A histidine just ahead of the terminal pair of glycines marks the binding site on ubiquitin-related modifier 1 homolog from flowering plants (Mesangiospermae). It lies in a tail that offers both side chains and exposed backbone to the binder, an antibody Fv.

Target sequence: MQLTLEFGGGLELLCDSVKSHNINVDPQDGEEQLTMKNLLSWVRTNVIKERPEMFMKGDSVRPGVLVLVNDTDWELSGQLETVLEEKDNVVFISTLHGG

Starting design: VH: QITLKESGPTLVKPTQTLTLTCTFSGFSLATEDPFISWIRQPPGKALEWLASIILKDIKLYNPSLKSRLTVTKDTSKNQVVLTMTNMDPVDTATYYCARTDHGGMAYWGQGTLVTVSS VL: DIQMTQSPSSLSTSVGDRVTITCRASQDIDFLLAWYQQKPGKAPKLLIYDATSLASGVASRFSGSGSGTDFTFTISSLQPEDVATYFCQQVYEYPITFGQGTKLEIK

Predicted complex (target, then binder):
Amino acid sequence: MQLTLEFGGGLELLCDSVKSHNINVDPQDGEEQLTMKNLLSWVRTNVIKERPEMFMKGDSVRPGVLVLVNDTDWELSGQLETVLEEKDNVVFISTLHGG
Amino acid sequence: QITLKESGPTLVKPTQTLTLTCTFSGFSLATEDPFISWIRQPPGKALEWLASIILKDIKLYNPSLKSRLTVTKDTSKNQVVLTMTNMDPVDTATYYCARTDHGGMAYWGQGTLVTVSS
Amino acid sequence: DIQMTQSPSSLSTSVGDRVTITCRASQDIDFLLAWYQQKPGKAPKLLIYDATSLASGVASRFSGSGSGTDFTFTISSLQPEDVATYFCQQVYEYPITFGQGTKLEIK
Repeated sequence: MQLTLEFGGGLELLCDSVKSHNINVDPQDGEEQLTMKNLLSWVRTNVIKERPEMFMKGDSVRPGVLVLVNDTDWELSGQLETVLEEKDNVVFISTLHGG
Repeated sequence: QITLKESGPTLVKPTQTLTLTCTFSGFSLATEDPFISWIRQPPGKALEWLASIILKDIKLYNPSLKSRLTVTKDTSKNQVVLTMTNMDPVDTATYYCARTDHGGMAYWGQGTLVTVSS
Repeated sequence: DIQMTQSPSSLSTSVGDRVTITCRASQDIDFLLAWYQQKPGKAPKLLIYDATSLASGVASRFSGSGSGTDFTFTISSLQPEDVATYFCQQVYEYPITFGQGTKLEIK
């Protein structure tokens, strides 16, 4: 499954200042669908280069990180249980760090 | 050189609405998405965050004051405006606008003292 | 809300002395802490961001350390112009909160 990741509000500093990433991620562990929880785990491991605690707390984003899926706040699609589809655009923005 | 300047009334009567304006120079709200905050400091007391307007138009408010606060951005005038309703003598403070860069409020206005008194 | 508690509340010491001020967060805020200097009648001035990073144009005698819940601000050799109130700020979550401040004076 191909997705676009975008980082803003200073989160791009955690991944070599690269704001936009074209990635290929597949469902894991016998799942038919890719969820945001699975994507966050993959992003922490494969995209974040340093200071992952500025991006995540536990299995979710830390307080003050905005998550958009196709320009819509992930709260409207189920947060961690949001089902991702081919060519979805996922945006992570820190609302506190600035920059 | 980035500068911020607060403007508005210095004396307000109880129950009136306060309107403060932060005017920027050295950068453009039309082309940049800075993190702008309003902060107040009662005489001799700690700083209290009031509101922020960030990115294109995301507005965040201190929950204890949310019903009284409105923050707006006017890119054509290079300004951010704070409105605070139902002013009370306990709201007497110096009011600042500030810009956050890299996890710190790197640019501050000089502040404006607002006194709320009959 | 995250409470920021500073210690001491005031401090009086001599020029050339090493000054240490602490800030404790009520919960883990990782490195998301800033330190400010404020002189009477003036706006705060950012000294340290991300717990340890020196802001542009700030003298090298100022430094910060710590992570998690316990943070330290140090002036290696106090100068006369350093008389001010110092305070910390967390930027981990909303609402943004500040420490109550430490007033620094010279004997």

All structures and outcomes here are computed, and none has been confirmed by experiment. Numbering runs sequentially along each chain and follows no antibody scheme.

At the start, the heavy-chain loops meet the target's tail from I93 to G98. The light chain also touches target L96 and H97, and reaches the basic target residues R51, K57 and R62.

## Variant 1: heavy-chain CDR1

Heavy-chain F35I is predicted to outperform the starting design and is carried forward. The phenylalanine lies against target G9, S94, T95, L96 and G98, whereas the smaller isoleucine keeps only T95 and L96. Heavy-chain I58 gains target I93, while light-chain L32 loses its packing, and light-chain Y92 its backbone hydrogen bond, with target R62. These contacts do not explain the gain.

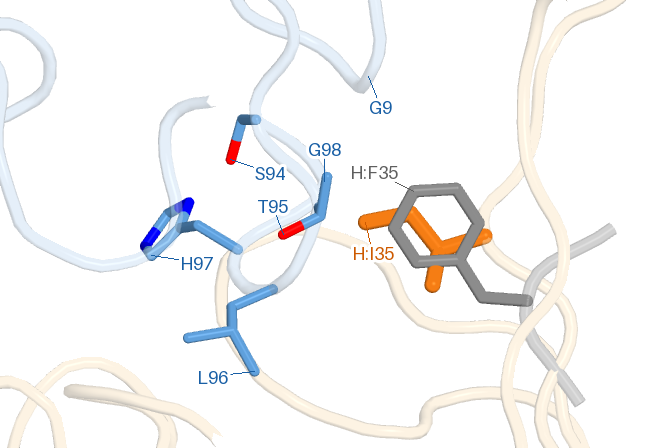
Heavy-chain F35I beside target G9 and S94 to G98, with the old side chain gray, the new one orange and target residues blue. Dashes in these pictures mark polar contacts in a single prediction; the discussion ignores those that don't recur across predictions.

## Variant 2: heavy-chain CDR2 and CDR3

Swapping in heavy-chain L55I+T100N is expected to leave an equally good binder, and the pair is not kept. Isoleucine touches target I93 as leucine does, and asparagine turns the threonine's glancing contact into a hydrogen bond to the target L96 backbone. Losses elsewhere, including the bond from heavy-chain H102 to target G99, may offset this.

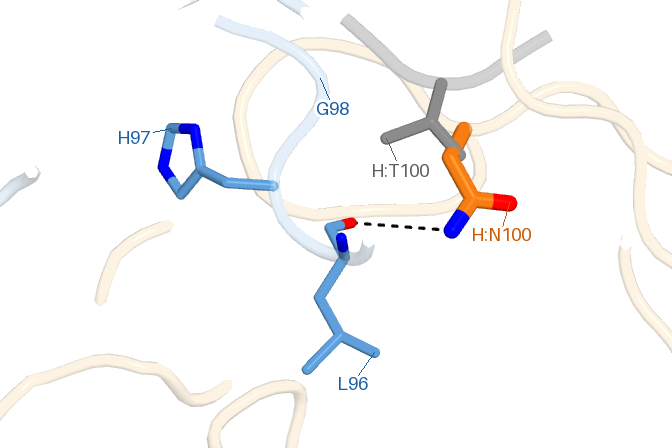
Heavy-chain T100N beside target L96, H97 and G98.

## Variant 3: light-chain CDR3

Judged against the best design so far, light-chain I96T gives a modelled hold that is neither firmer nor looser, and is set aside. Either side chain rests against target L96, suggesting that a smaller, more polar branched residue suffices here.

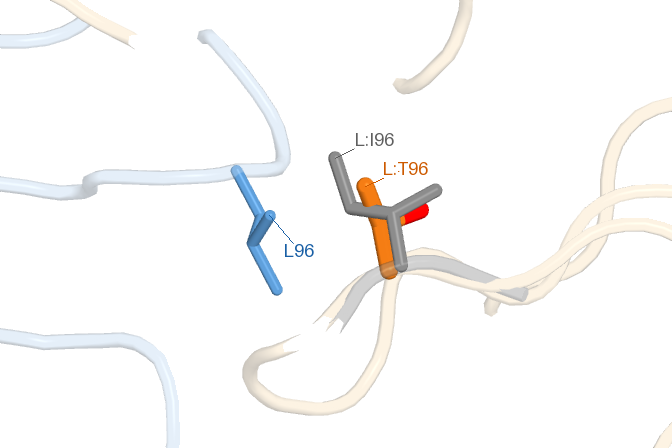
Light-chain I96T beside target L96.

## Variant 4: heavy-chain CDR2 and CDR3

With heavy-chain I58L+G103S included, the binder is predicted to fall far below the best design so far. Beforehand, the isoleucine contacts target L66 and I93, and the glycine pairs backbone to backbone with target H97. The variant cannot be placed reliably, so its contacts are unknown. A serine side chain may disturb that pairing, but neither change is tested alone.

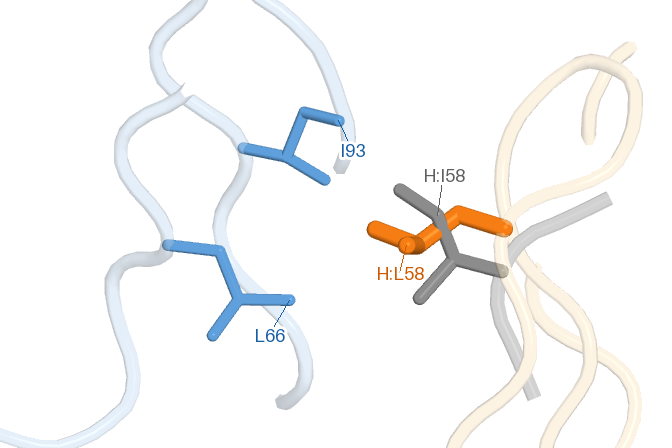
Heavy-chain I58L beside target L66 and I93.

## Variant 5: both CDR3 loops

The computed reading of heavy-chain H102V + light-chain I96W is a probable large loss of affinity. The histidine being replaced bonds to the backbone of target H97 and G99, and the isoleucine meets target L96. No dependable arrangement emerges for the variant. Tryptophan could crowd target L96, or valine could distort the heavy-chain loop.

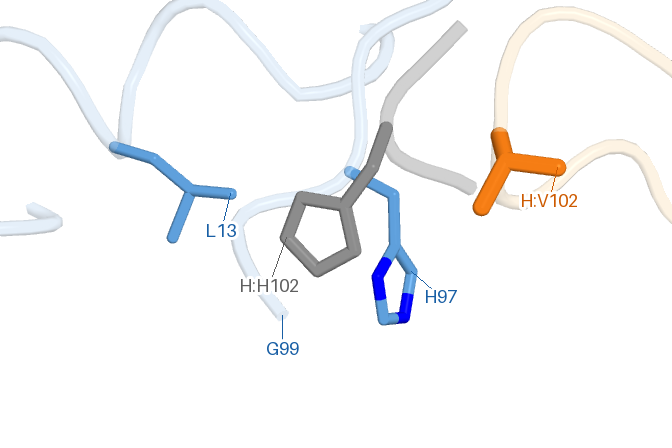
Heavy-chain H102V beside target L13, H97 and G99.

## Variant 6: heavy-chain CDR1, light-chain CDR3

Heavy-chain I35H + light-chain Y94L outperforms the best design so far in the prediction, and both changes are carried forward. Where isoleucine only touches target T95 and L96, histidine hydrogen-bonds to the target S94 backbone and lies against T95 and G98. Leucine gives up the tyrosine's bond and packing with target T95 but retains L96.

Light-chain F31 gains target R51, and light-chain L32 and Y92 recover their contacts with target R62. A polar ring plausibly suits the exposed backbone of the tail, although the credit belongs to the pair.

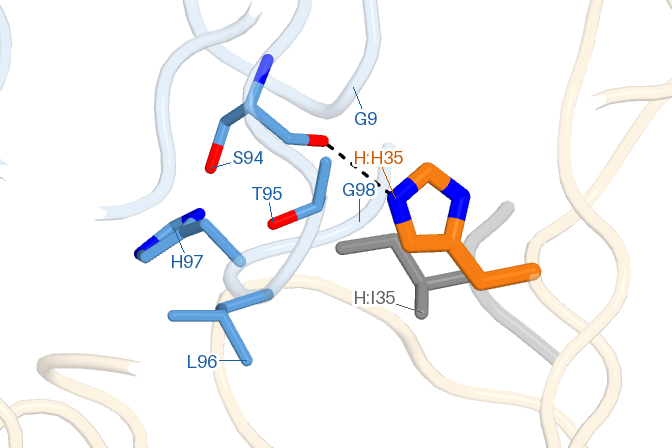
Heavy-chain I35H beside target G9 and S94 to G98.

## Variant 7: heavy-chain CDR2 and CDR3

Introducing heavy-chain I54Y+H102T is expected to leave a much weaker binder. Tyrosine adds target I93 to the isoleucine's contact with T95, but threonine only grazes the tail. The backbone bonds from heavy-chain positions 102 and 103 to target H97 disappear, as does the bond from heavy-chain H35 to target S94. Extra packing seems a poor substitute for these bonds.

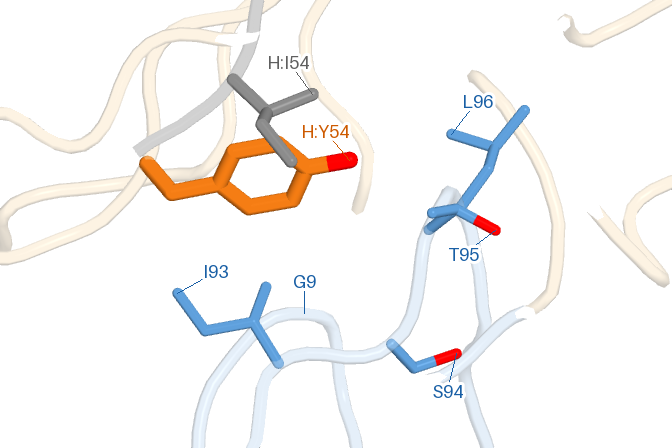
Heavy-chain I54Y beside target G9 and I93 to L96.

## Variant 8: heavy-chain CDR2

Against the best design so far, heavy-chain L55F has about the same predicted hold and is not kept. The ring preserves the leucine's contacts with target G8 and I93 and extends to E6. Heavy-chain H102 gains a bond to target H97, but light-chain contacts with target R51 and R62 diminish, perhaps cancelling any benefit.

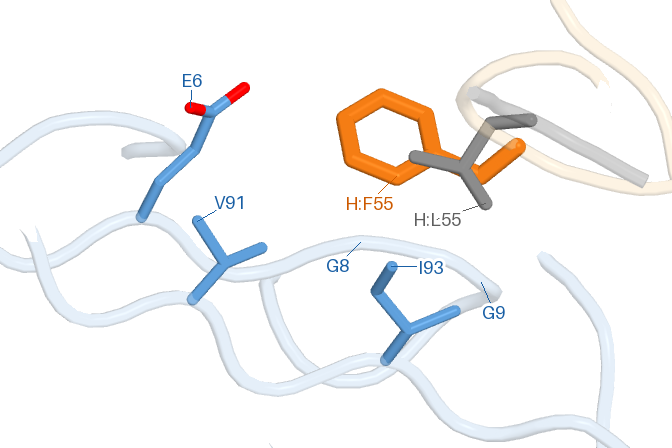
Heavy-chain L55F beside target E6, G8 and I93.

## Variant 9: heavy-chain CDR1 and CDR3

A binder carrying heavy-chain H35T+G104Y is predicted to underperform the best design so far. Threonine loses the histidine's bond to target S94 and merely brushes G98. Tyrosine, replacing a glycine with no lasting contact, scarcely reaches target L96 and H97. Heavy-chain H102 also loses its backbone bond to target H97, so a less secure tail is the likely cost.

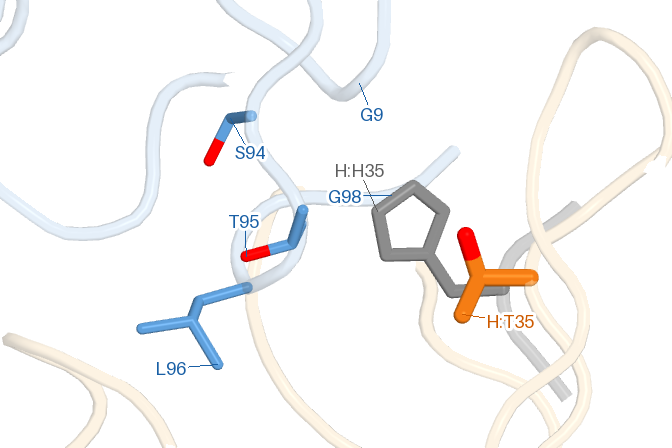
Heavy-chain H35T beside target S94, T95 and G98.

## Variant 10: heavy-chain CDR3

Heavy-chain H102F probably makes no real difference to computed affinity and is not adopted. Phenylalanine keeps the backbone pairing with target H97 and adds contact with target L13, while light-chain Y92 loses its bond to target R62. A bond made by the main chain evidently need not depend on the histidine ring.

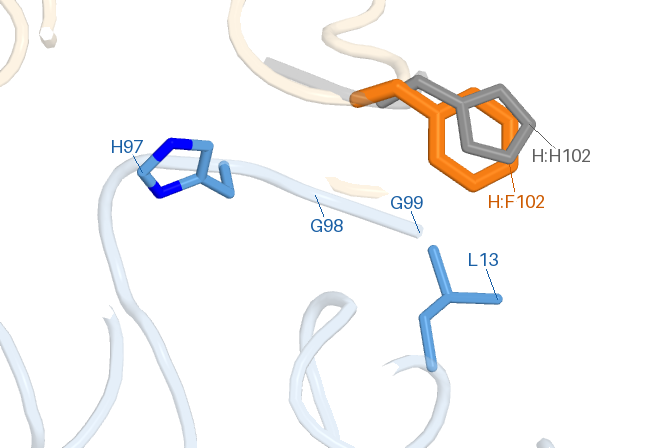
Heavy-chain H102F beside target L13 and H97 to G99.

## Variant 11: heavy-chain CDR2 and CDR3

Heavy-chain L60Y+G103N is predicted to rank below the best design so far. Tyrosine meets target T95 as leucine does, but asparagine loses the glycine's bond to target H97, and heavy-chain H102 switches its backbone partner from target H97 to G98. Together with variant 4, this suggests that the loop prefers glycine, though both cases involve a second change.

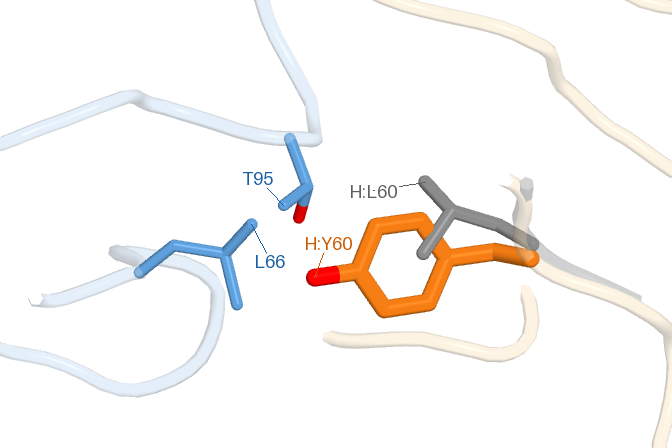
Heavy-chain L60Y beside target L66 and T95.

## Variant 12: light-chain CDR3

Swapping in light-chain Y92L is expected to weaken binding. Tyrosine hydrogen-bonds to target K57, rests on P63 and bonds through its backbone to R62. Leucine only skims this surface. The loss likely reflects the missing ring and hydroxyl, which together suit a proline flanked by basic residues.

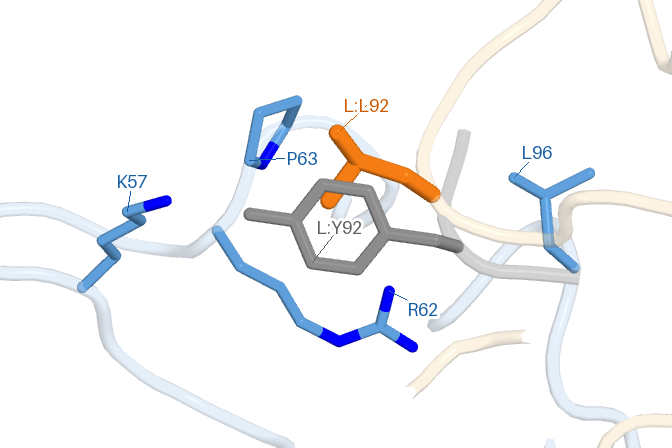
Light-chain Y92L beside target K57, R62 and P63.

## Variant 13: heavy-chain CDR2, light-chain CDR3

Judged against the best design so far, heavy-chain L55E + light-chain I96T has a firmer modelled hold, and both changes are carried forward. Glutamate keeps the leucine's contact with target G8, leaves I93 and hydrogen-bonds to the G9 backbone. Threonine still touches target L96, while light-chain Y92 loses its bond to target R62.

Light-chain I96T alone makes little difference in variant 3, which points toward the glutamate, although that comparison uses an earlier background.

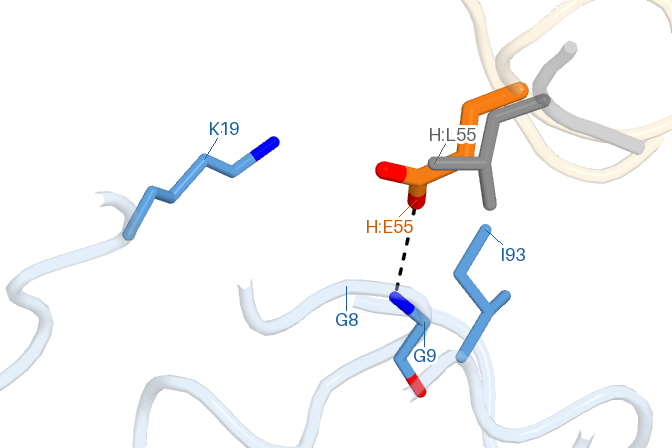
Heavy-chain L55E beside target G8, G9, K19 and I93.

## Variant 14: both CDR3 loops

With heavy-chain H102F + light-chain V91G, the binder is predicted to track the best design so far closely, and the pair is not kept. The histidine's backbone bond, now made to target G98, fades to a faint contact with phenylalanine. Glycine, like valine, hardly engages target L96. Light-chain L32 gains target H97, but light-chain Y92 loses its bond to target K57. The contacts leave the even result unexplained.

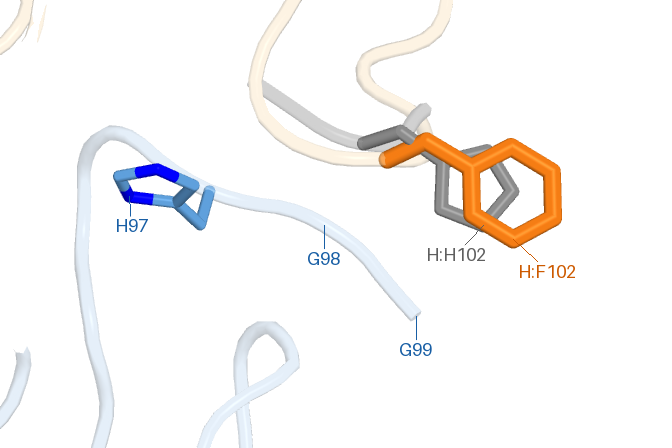
Heavy-chain H102F beside target H97, G98 and G99.

## Variant 15: heavy-chain CDR3

For heavy-chain T100E, the prediction is probably no real change in affinity, and threonine stays. Both residues only graze the tail around target L96, which may explain the tolerance, although heavy-chain H35 loses contact with target G98.

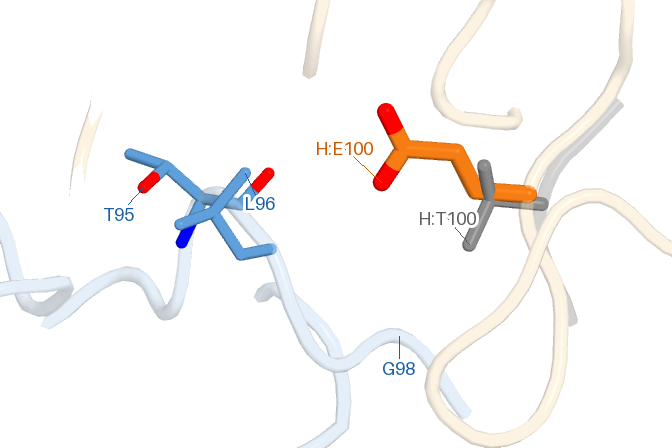
Heavy-chain T100E beside target T95, L96 and G98.

## What the target favors

The best design overall is variant 13, which carries heavy-chain F35H+L55E and light-chain Y94L+I96T. It is predicted to bind far better than the start, with moderate confidence in its modelled interface.

Final design: VH: QITLKESGPTLVKPTQTLTLTCTFSGFSLATEDPHISWIRQPPGKALEWLASIIEKDIKLYNPSLKSRLTVTKDTSKNQVVLTMTNMDPVDTATYYCARTDHGGMAYWGQGTLVTVSS VL: DIQMTQSPSSLSTSVGDRVTITCRASQDIDFLLAWYQQKPGKAPKLLIYDATSLASGVASRFSGSGSGTDFTFTISSLQPEDVATYFCQQVYELPTTFGQGTKLEIK

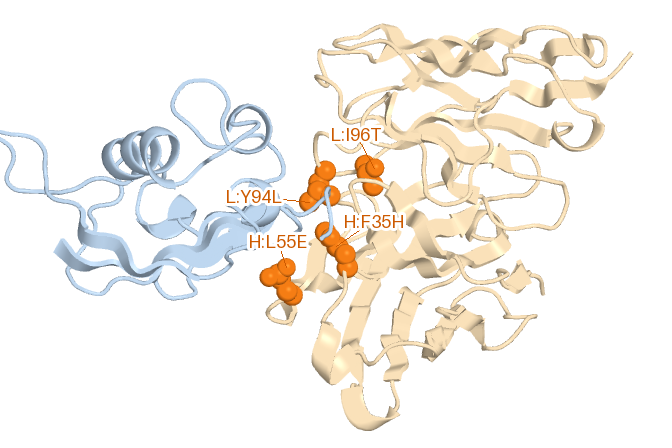
The whole final complex, with the target pale blue, the binder pale orange and side chains that differ from the start as orange spheres.

The predictions favor a binder that satisfies the target's exposed backbone. On the heavy chain, this means histidine at 35 beside the tail, glutamate at 55 facing target G9, and a CDR3 that pairs with the tail's main chain, probably helped by glycine at 103. Aliphatic residues at heavy-chain 54, 58 and 60 cover target T95 and L66, and modest side chains at light-chain 94 and 96 suffice around target L96.

At the rim, the favored design matches charges: light-chain D30 with target R62, light-chain D50 with target R51, and heavy-chain K56 with target E6. Light-chain 92 is better as tyrosine than as leucine, while heavy-chain 100 appears tolerant.

The predictions disfavor variants that replace heavy-chain G103, put valine or threonine at heavy-chain 102, or add large rings at heavy-chain 54, heavy-chain 104 or light-chain 96. Each of these cautions rests on paired changes, and wherever such a variant can be placed, its backbone pairing with target H97 is lost.